An aspartate sat exposed on a helix of the tyrosine-protein kinase SYK, with glutamates close by and a valine about a turn along. That acidic, partly greasy patch was where our starting nanobody was placed. Every structure and outcome here came from computer prediction, and none was tested at the bench.

The SYK sequence was this: MADTANHLPFFFGNITREEAEDYLVQGGMSDGLYLLRQSRNYLGGFALSVAHDRKAHHYTIERELNGSYAISGGRAHSSPAELCAYHSQELDGLVCLLTKPVHRPPGVQPKSGPFEDLKENLIREYVKQTWNLQVGRASQGLA

The nanobody began as this: DVQLQASGGGSVQAGGSLRLSCVASQNILRIGTMGWYRQVPGSQRERVALIARVGTLIAGSVEGRFTISRDNAKNSIYLQMNNLKPEDSAVYYCRAFHLREYWGQGTQVTVSS

The predicted pose of the binder on its target:
């Protein structure tokens, strides 16, 4: 999972939503400025953090059962990098087009997370079990 | 270690203004972020504003009323708070971030009706 994005200079690893906002501000907060980070809520997933109109917007990128990646309700992509490239040209539910990535500071590696060493088959099994629970509970109210 | 000293809190009537200051012991703004957070007892601390070398962020709840600024020569940031409302009453904290976060002591702001 981390290997899918570790080569990208705009992937920050397991940083918090709040730290992502710090990096967007350090990058200038121009419209479409973005970064990629590990999801802290979904095993195998990512989050996309985007600046627009002096605000930060965060989108969860979930790992699909077939191993692809999608923002909830959106189009599936083979990688987080392909998802970012797609959204540089298509809104498709985002607040604005992605224009410019924030790069990690020189010498800083993606922040490690608890899932970094997990094997692909274990991640796929976790995603499958989580998806089945969500589908089985789809009739419950939302707060 | 980065040490932060906040000042400028106090009491003011609704509609009034206050200016908060925060001095950092090191030049954080060259490579990091500084900003203001506020907290009412019993509630979560909320982000009010951030500033870095080139960018800023202002919370929607105070947009148009609060302005964040900096003075690099003094390693300081400021929060100009205009048209204050009772709901702006809180303890205001200065925060700095570079690889890790640092927090100052709070300064109380009280806005009376």
């Amino acid at each position: 999972m981390a290997d899918t994005a570790n080569h990208l200079p705009f992937f920050f690893g397991n940083i918090t939503r709040e730290e992502a906002e710090d990096y967007l501000v350090q990058g200038g907060m121009s419209d479409g400025l973005y970064l990629l980070r590990q999801s802290r809520n979904y095993l195998g997933g990512f989050a996309l953090s985007v600046a627009h109109d002096r605000k930060a917007h965060h989108y969860t990128i979930e790992r699909e059962l077939n191993g692809s990646y999608a923002i909830s309700g959106g189009r599936a992509h083979s990688s987080p990098a392909e998802l970012c490239a797609y959204h540089s040209q298509e809104l498709d539910g985002l607040v604005c087009l992605l224009t410019k990535p924030v790069h990690r500071p020189p010498g800083v590696q993606p922040k490690s997370g608890p899932f970094e060493d997990l094997k692909e088959n274990l991640i796929r099994e976790y995603v499958k079990q989580t998806w089945n629970l969500q589908v089985g509970r789809a009739s419950q109210g939302l707060a | 270690d980065v040490q932060l000293q906040a000042s400028g809190g106090g009491s003011v009537q609704a509609g009034g203004s206050l200016r908060l200051s925060c001095v950092a012991s090191q030049n954080i703004l060259r490579i990091g972020t500084m900003g203001w957070y506020r907290q009412v007892p019993g509630s979560q601390r909320e982000r009010v504003a951030l500033i870095a070398r080139v960018g800023t962020l202002i919370a929607g709840s105070v947009e148009g009323r609060f302005t964040i600024s900096r003075d690099n020569a003094k390693n300081s940031i400021y929060l100009q708070m205009n048209n204050l409302k009772p709901e702006d009453s809180a303890v205001y904290y200065c925060r700095a971030f570079h690889l890790r976060e640092y927090w100052g002591q709070g300064t109380q702001v009280t806005v009376s009706s």

Residues were numbered straight along each chain, without an antibody scheme. The aspartate was SYK's D22, which formed a salt bridge with the binder's R95 and touched its T33 and F97. The binder's L50, A52 and L57 covered the target's V25. Each step changed the nanobody and was compared with the baseline, the best design up to that point.

We began with V54F in CDR2, and predicted binding stayed about the same. Valine had only grazed the target's V25 to G28 stretch, and phenylalanine did no more, so the ring apparently found little to lie against. The baseline stood.

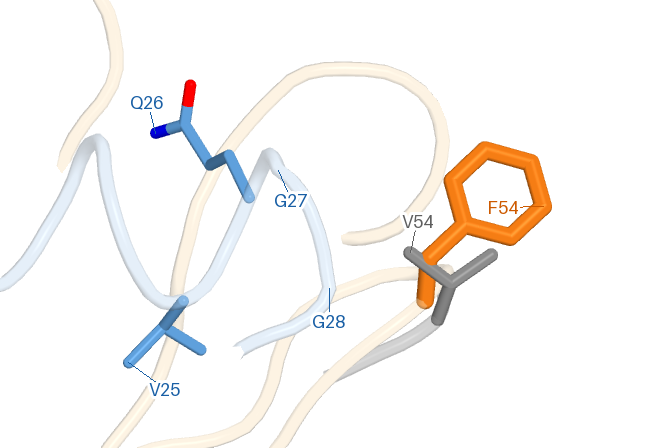
V54F beside SYK's V25, Q26, G27 and G28, with the old side chain gray, the new one orange and target residues blue. Dashes in these pictures mark polar contacts in a single prediction; the text follows the consensus of the predictions, so the two can differ.

R95G, in CDR3, was predicted to bind far worse. Glycine removed the positive charge that had paired with the target's D22, and the nanobody could no longer be placed reliably. That salt bridge was probably an anchor, and arginine stayed.

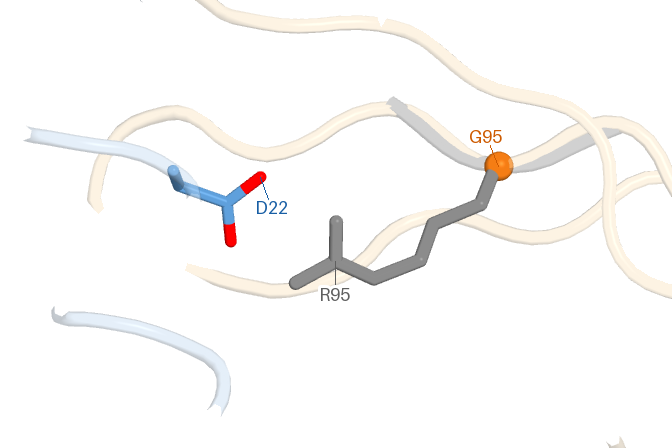
R95G near SYK's D22, with the variant laid onto the earlier design's pose.

With T33N/A52L/I58G, predicted binding was far worse, and no dependable pose emerged. In CDR1, T33 had touched the target's D22 and hydrogen-bonded to its Q26. In CDR2, A52 had rested against SYK's V25 and Q26, while I58 only brushed its R54. Larger side chains may have crowded the helix, but no single change could be blamed. All were dropped.

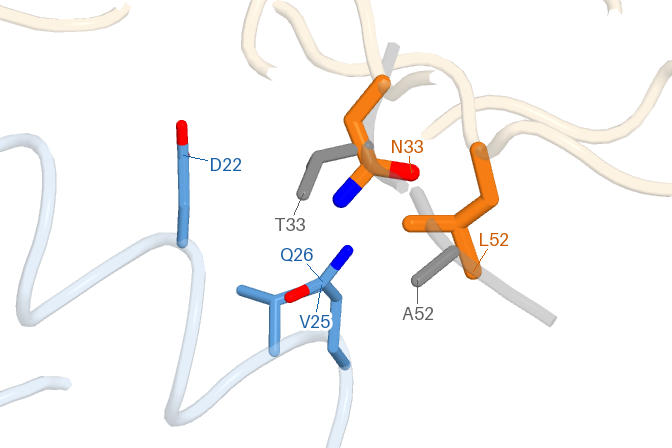
T33N and A52L with SYK's D22, V25 and Q26.

R53N/T56A/R100V was predicted to bind better and became the baseline. In CDR2, position 53 made no lasting contact either way, and position 56 remained marginal. In CDR3, R100 had lacked a steady partner, whereas valine settled against I123 and R124 on another target helix. Swapping a positive side chain for a greasy one plausibly suited that isoleucine and arginine, although the changes were never separated. The binder's T33 also moved its hydrogen bond from SYK's Q26 to D22.

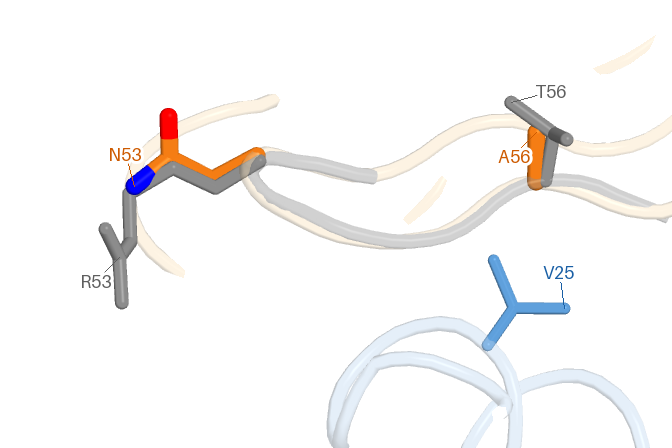
T56A and R53N with SYK's V25, the old binder laid onto the new pose.

F97H gave a design predicted to bind far worse. This CDR3 phenylalanine had lain across the target's E19, D22 and Y23. Histidine held none of them steadily, the nanobody shifted, and its T33 lost hold of D22. A smaller, more polar ring seemed a poor cover for this surface, so F97 remained.

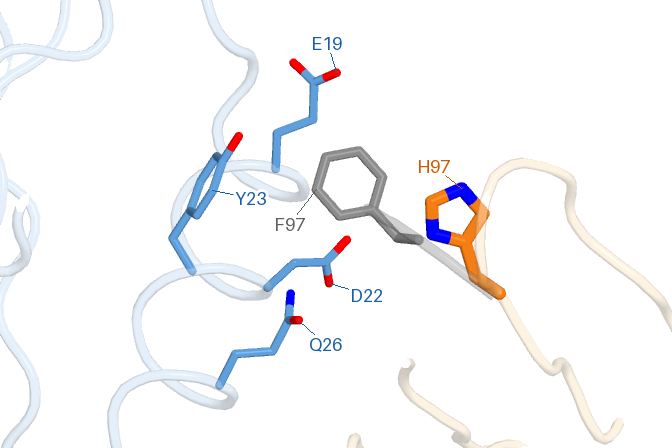
F97H with SYK's E19, D22, Y23 and Q26.

Next door, H98R was predicted to bind worse. Histidine had nestled against the target's P105, V127 and W131, but arginine found no stable contact. Those largely nonpolar neighbors probably suited a compact ring more than a long, charged chain. We kept histidine.

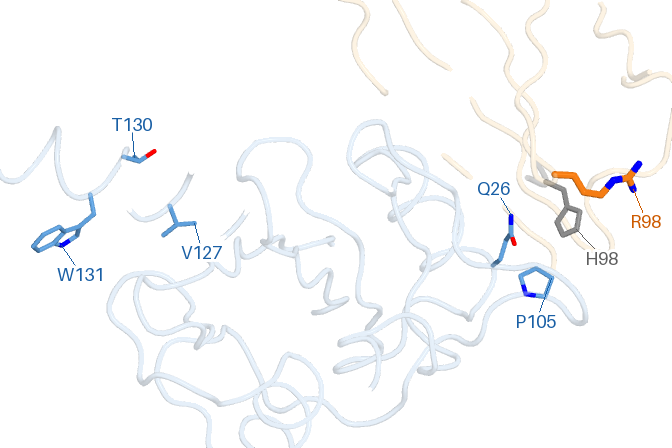
H98R with SYK's Q26, P105, V127, T130 and W131.

For T33K, the prediction was far worse binding. Lysine did form a salt bridge with the target's D22, but it gave up threonine's packing on V25 and Q26. The pose moved, and the binder's R95 lost its own bridge to D22. An attractive charge pair had apparently come at the cost of the surrounding fit, and threonine stayed.

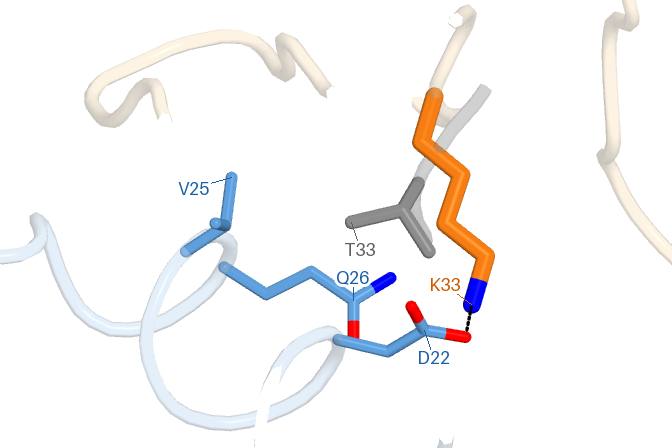
T33K with SYK's D22, V25 and Q26.

R30E/L57G/L99I was predicted to bind far worse and was set aside. In CDR1, R30 had touched the target's W131 and hydrogen-bonded to its backbone, which glutamate did not do. Glycine at 57 abandoned SYK's V25 and M29. In CDR3, L99 had reached the target's hydrophobic V108, I123, Y126 and V127, while isoleucine kept only V108. Any of these losses could have contributed.

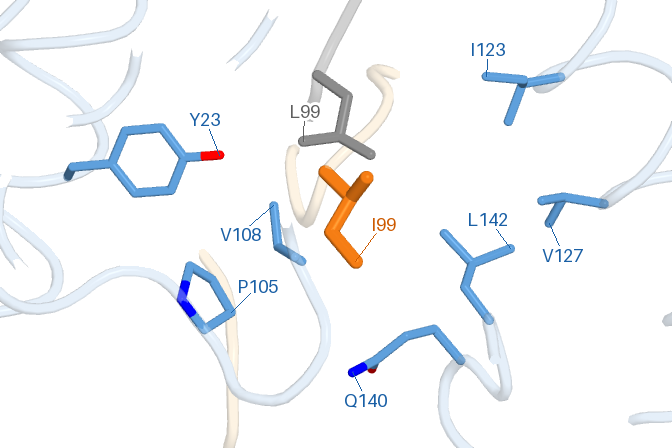
L99I among SYK's Y23, P105, V108, I123, V127, Q140 and L142.

Q26Y, in the binder's CDR1, was predicted to bind better. Glutamine had touched only the target's W131, whereas tyrosine spread over K128, W131 and N132. A broad ring likely suited the tryptophan and the lysine's hydrocarbon stem. Nearby, the binder's V2 reached K128, its V100 reached F115, and its Y102 hydrogen-bonded to the backbone of R124. This became the baseline.

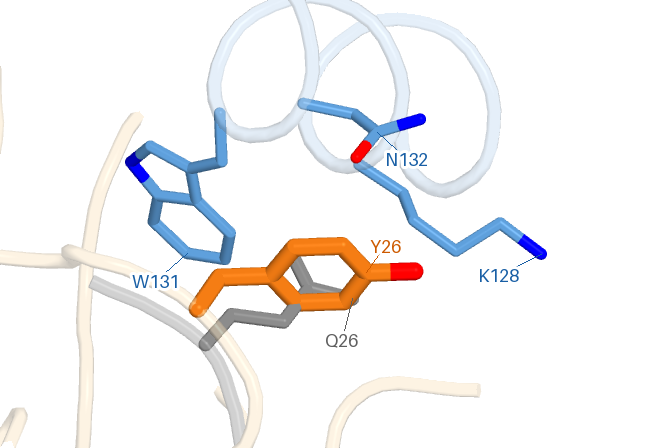
The binder's Q26Y with SYK's K128, W131 and N132.

I31L, also in CDR1, was predicted to bind worse. Isoleucine had leaned on the target's T130 and W131, and leucine retained only T130. The binder's V2, Y26 and H98 lost contacts too. Since these side chains are isomers, the position of the branch seemed to matter, and I31 was kept.

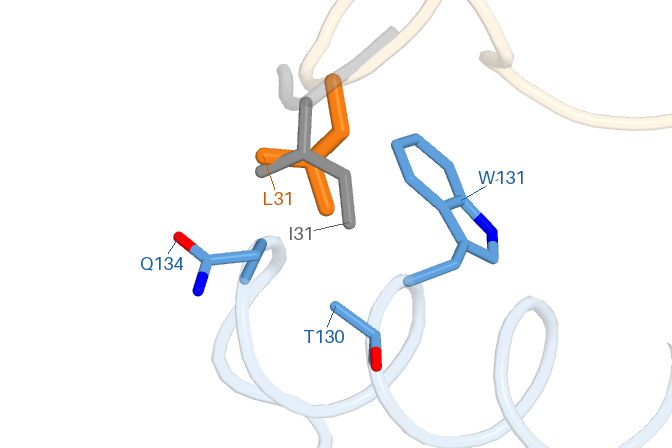
I31L with SYK's T130, W131 and Q134.

Predicted binding was far worse for I51T/V54G/L99F. Position 51 in CDR2 hardly met the target either way, and glycine at 54 loosened a contact with SYK's G28. Phenylalanine at 99 kept the target's V108 and I123 but lost Y126 and V127. The ring may have fitted poorly there, though it was not tried alone. The baseline held.

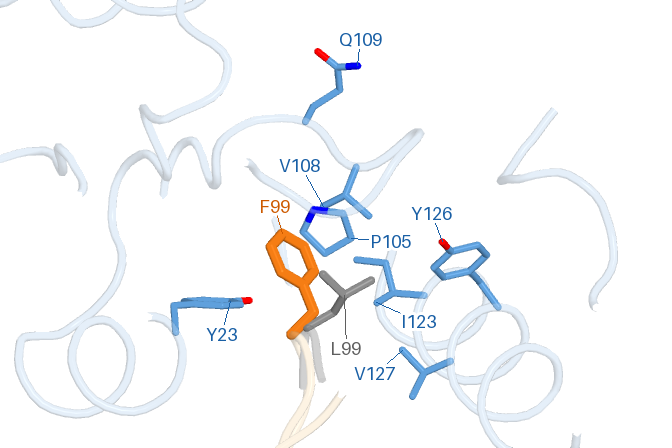
L99F among SYK's Y23, P105, V108, Q109, I123, Y126 and V127.

Y102W, in CDR3, was predicted to bind better and was carried forward. Tryptophan lay against the same target residues as tyrosine, R124, V127 and W131, but without the hydrogen bond to R124's backbone. The binder's H98 and the backbone of its F97 gained hydrogen bonds to SYK's Q26, while H98 left W131. The larger ring may have covered the helix more fully, although the contacts alone did not settle why.

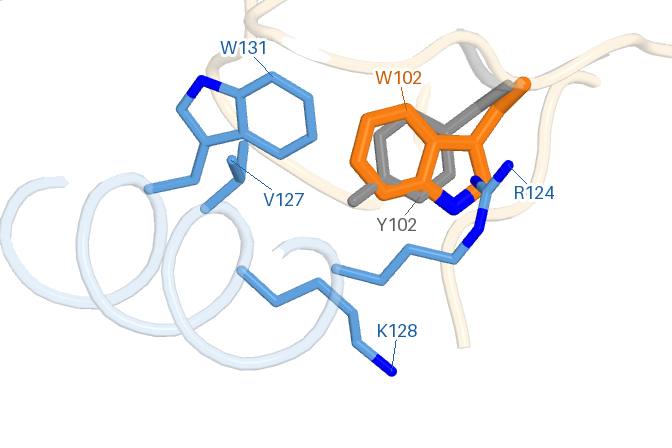
Y102W with SYK's R124, V127, K128 and W131.

Y26A/L57N/F97L was predicted to bind far worse, with no trustworthy pose. It removed the ring over the target's W131, put a polar group where leucine had covered V25 and M29, and replaced the ring over D22 and Y23. The damage could not be apportioned from this step, and nothing was kept.

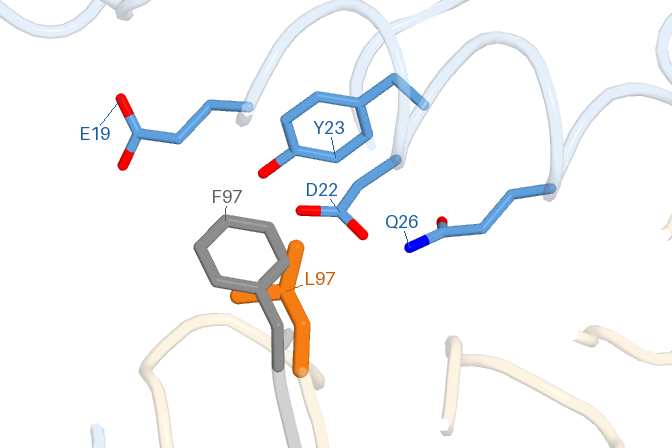
F97L, one of the combined changes, with SYK's E19, D22, Y23 and Q26.

L99P led to far worse predicted binding. Proline only skimmed the target's Y23, leaving the hydrophobic cluster around V108 and I123, and the binder's V2 and I28 came away from W131. Proline's short reach and constrained backbone could both have mattered. Leucine stayed.

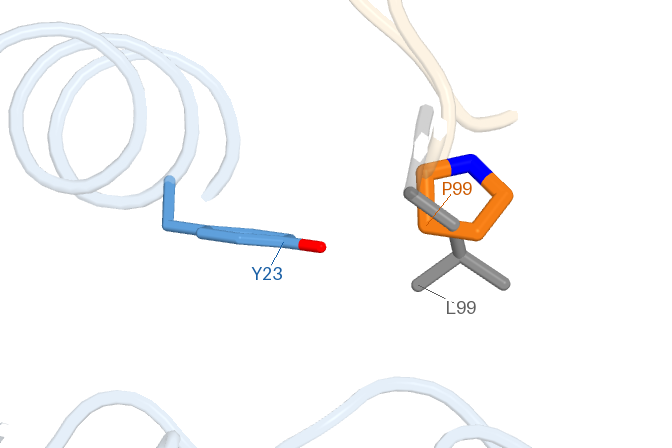
L99P near SYK's Y23, with the old binder laid onto the new pose.

F97L by itself was predicted to bind far worse. Leucine still touched the target's D22, but lost E19, Y23 and the backbone hydrogen bond to Q26. The binder's framework R47 also lost its salt bridge with D22. Taken with the histidine result, this suggested that the position needed a ring that was both broad and nonpolar. Phenylalanine was retained.

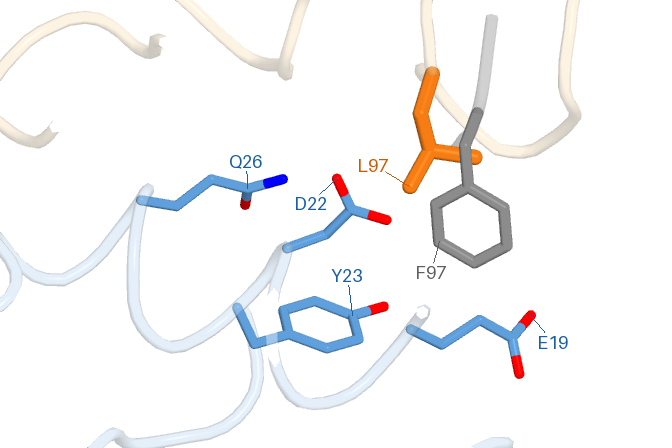
F97L alone with SYK's E19, D22, Y23 and Q26.

A56M left predicted binding essentially unchanged. Like alanine, methionine only brushed the target's V25 and M29, so extra length at this edge of CDR2 seemed to buy nothing. The baseline kept alanine.

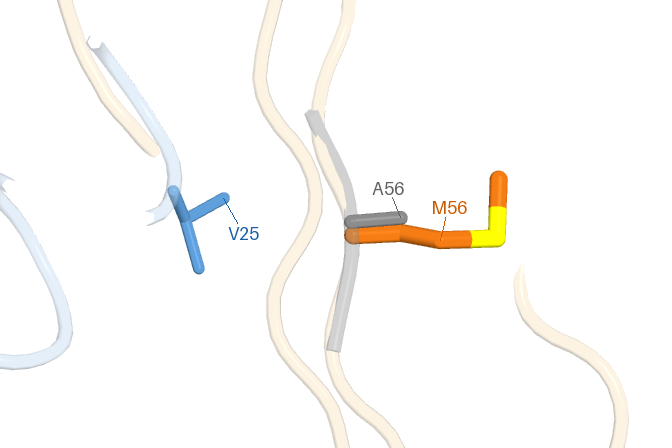
A56M near SYK's V25.

Y26Q/T33G/L99R was predicted to bind far worse and was discarded. The pose shifted, and none of the new residues held a steady contact. Glutamine undid the earlier tyrosine gain, glycine removed the hydrogen bond to the target's D22, and arginine put a charge where leucine had met a hydrophobic cluster. Each was a plausible contributor.

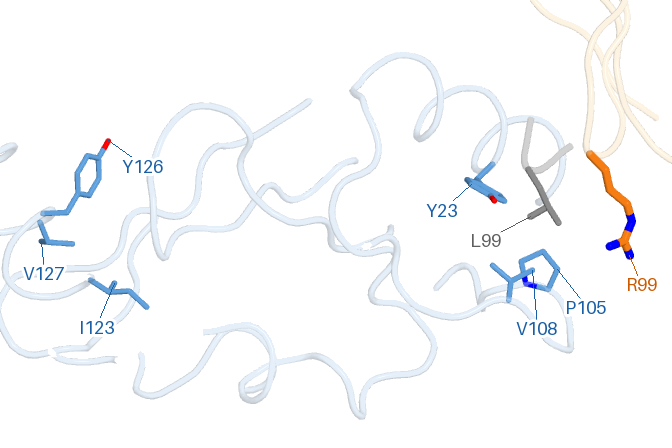
L99R with SYK's Y23, P105, V108, I123, Y126 and V127.

The best design overall therefore carried Q26Y/R53N/T56A/R100V/Y102W. It had a confidently modelled interface and was predicted to bind far better than the starting nanobody.

Its sequence was this: DVQLQASGGGSVQAGGSLRLSCVASYNILRIGTMGWYRQVPGSQRERVALIANVGALIAGSVEGRFTISRDNAKNSIYLQMNNLKPEDSAVYYCRAFHLVEWWGQGTQVTVSS

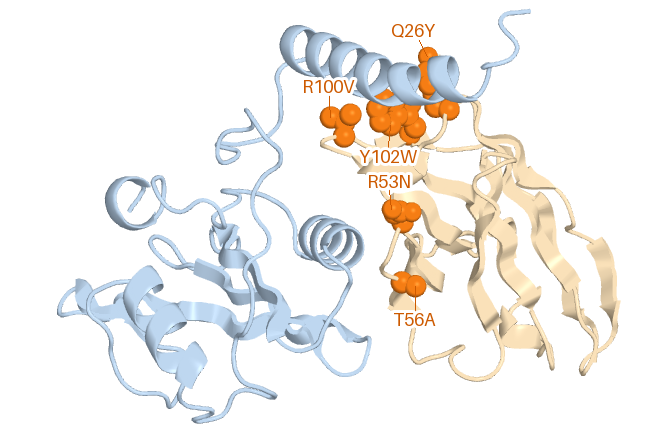
The final complex, with SYK pale blue, the nanobody pale orange and side chains that differ from the start as orange spheres.

So what did this target want? Around SYK's acidic D22, the predictions favored a binder with arginine at 95 for the salt bridge, a small hydrogen-bonding threonine at 33 and phenylalanine at 97. The binder's R47 added charge pairing, and its L50, A52 and L57 covered the target's V25.

Along SYK's helix from I123 to W131, the predictions favored closely fitted rings and hydrophobic side chains: the binder's Y26 and W102, with I31, H98 and L99. Its V100 belonged with these, though it had arrived alongside other changes.

Extra bulk at binder positions 54 and 56 brought no predicted gain. The things to avoid, by these predictions, were removing the charge at 95, adding a long positive side chain at 33 or 98, shrinking the ring at 97, putting proline at 99, and assuming that leucine could stand in for isoleucine at 31.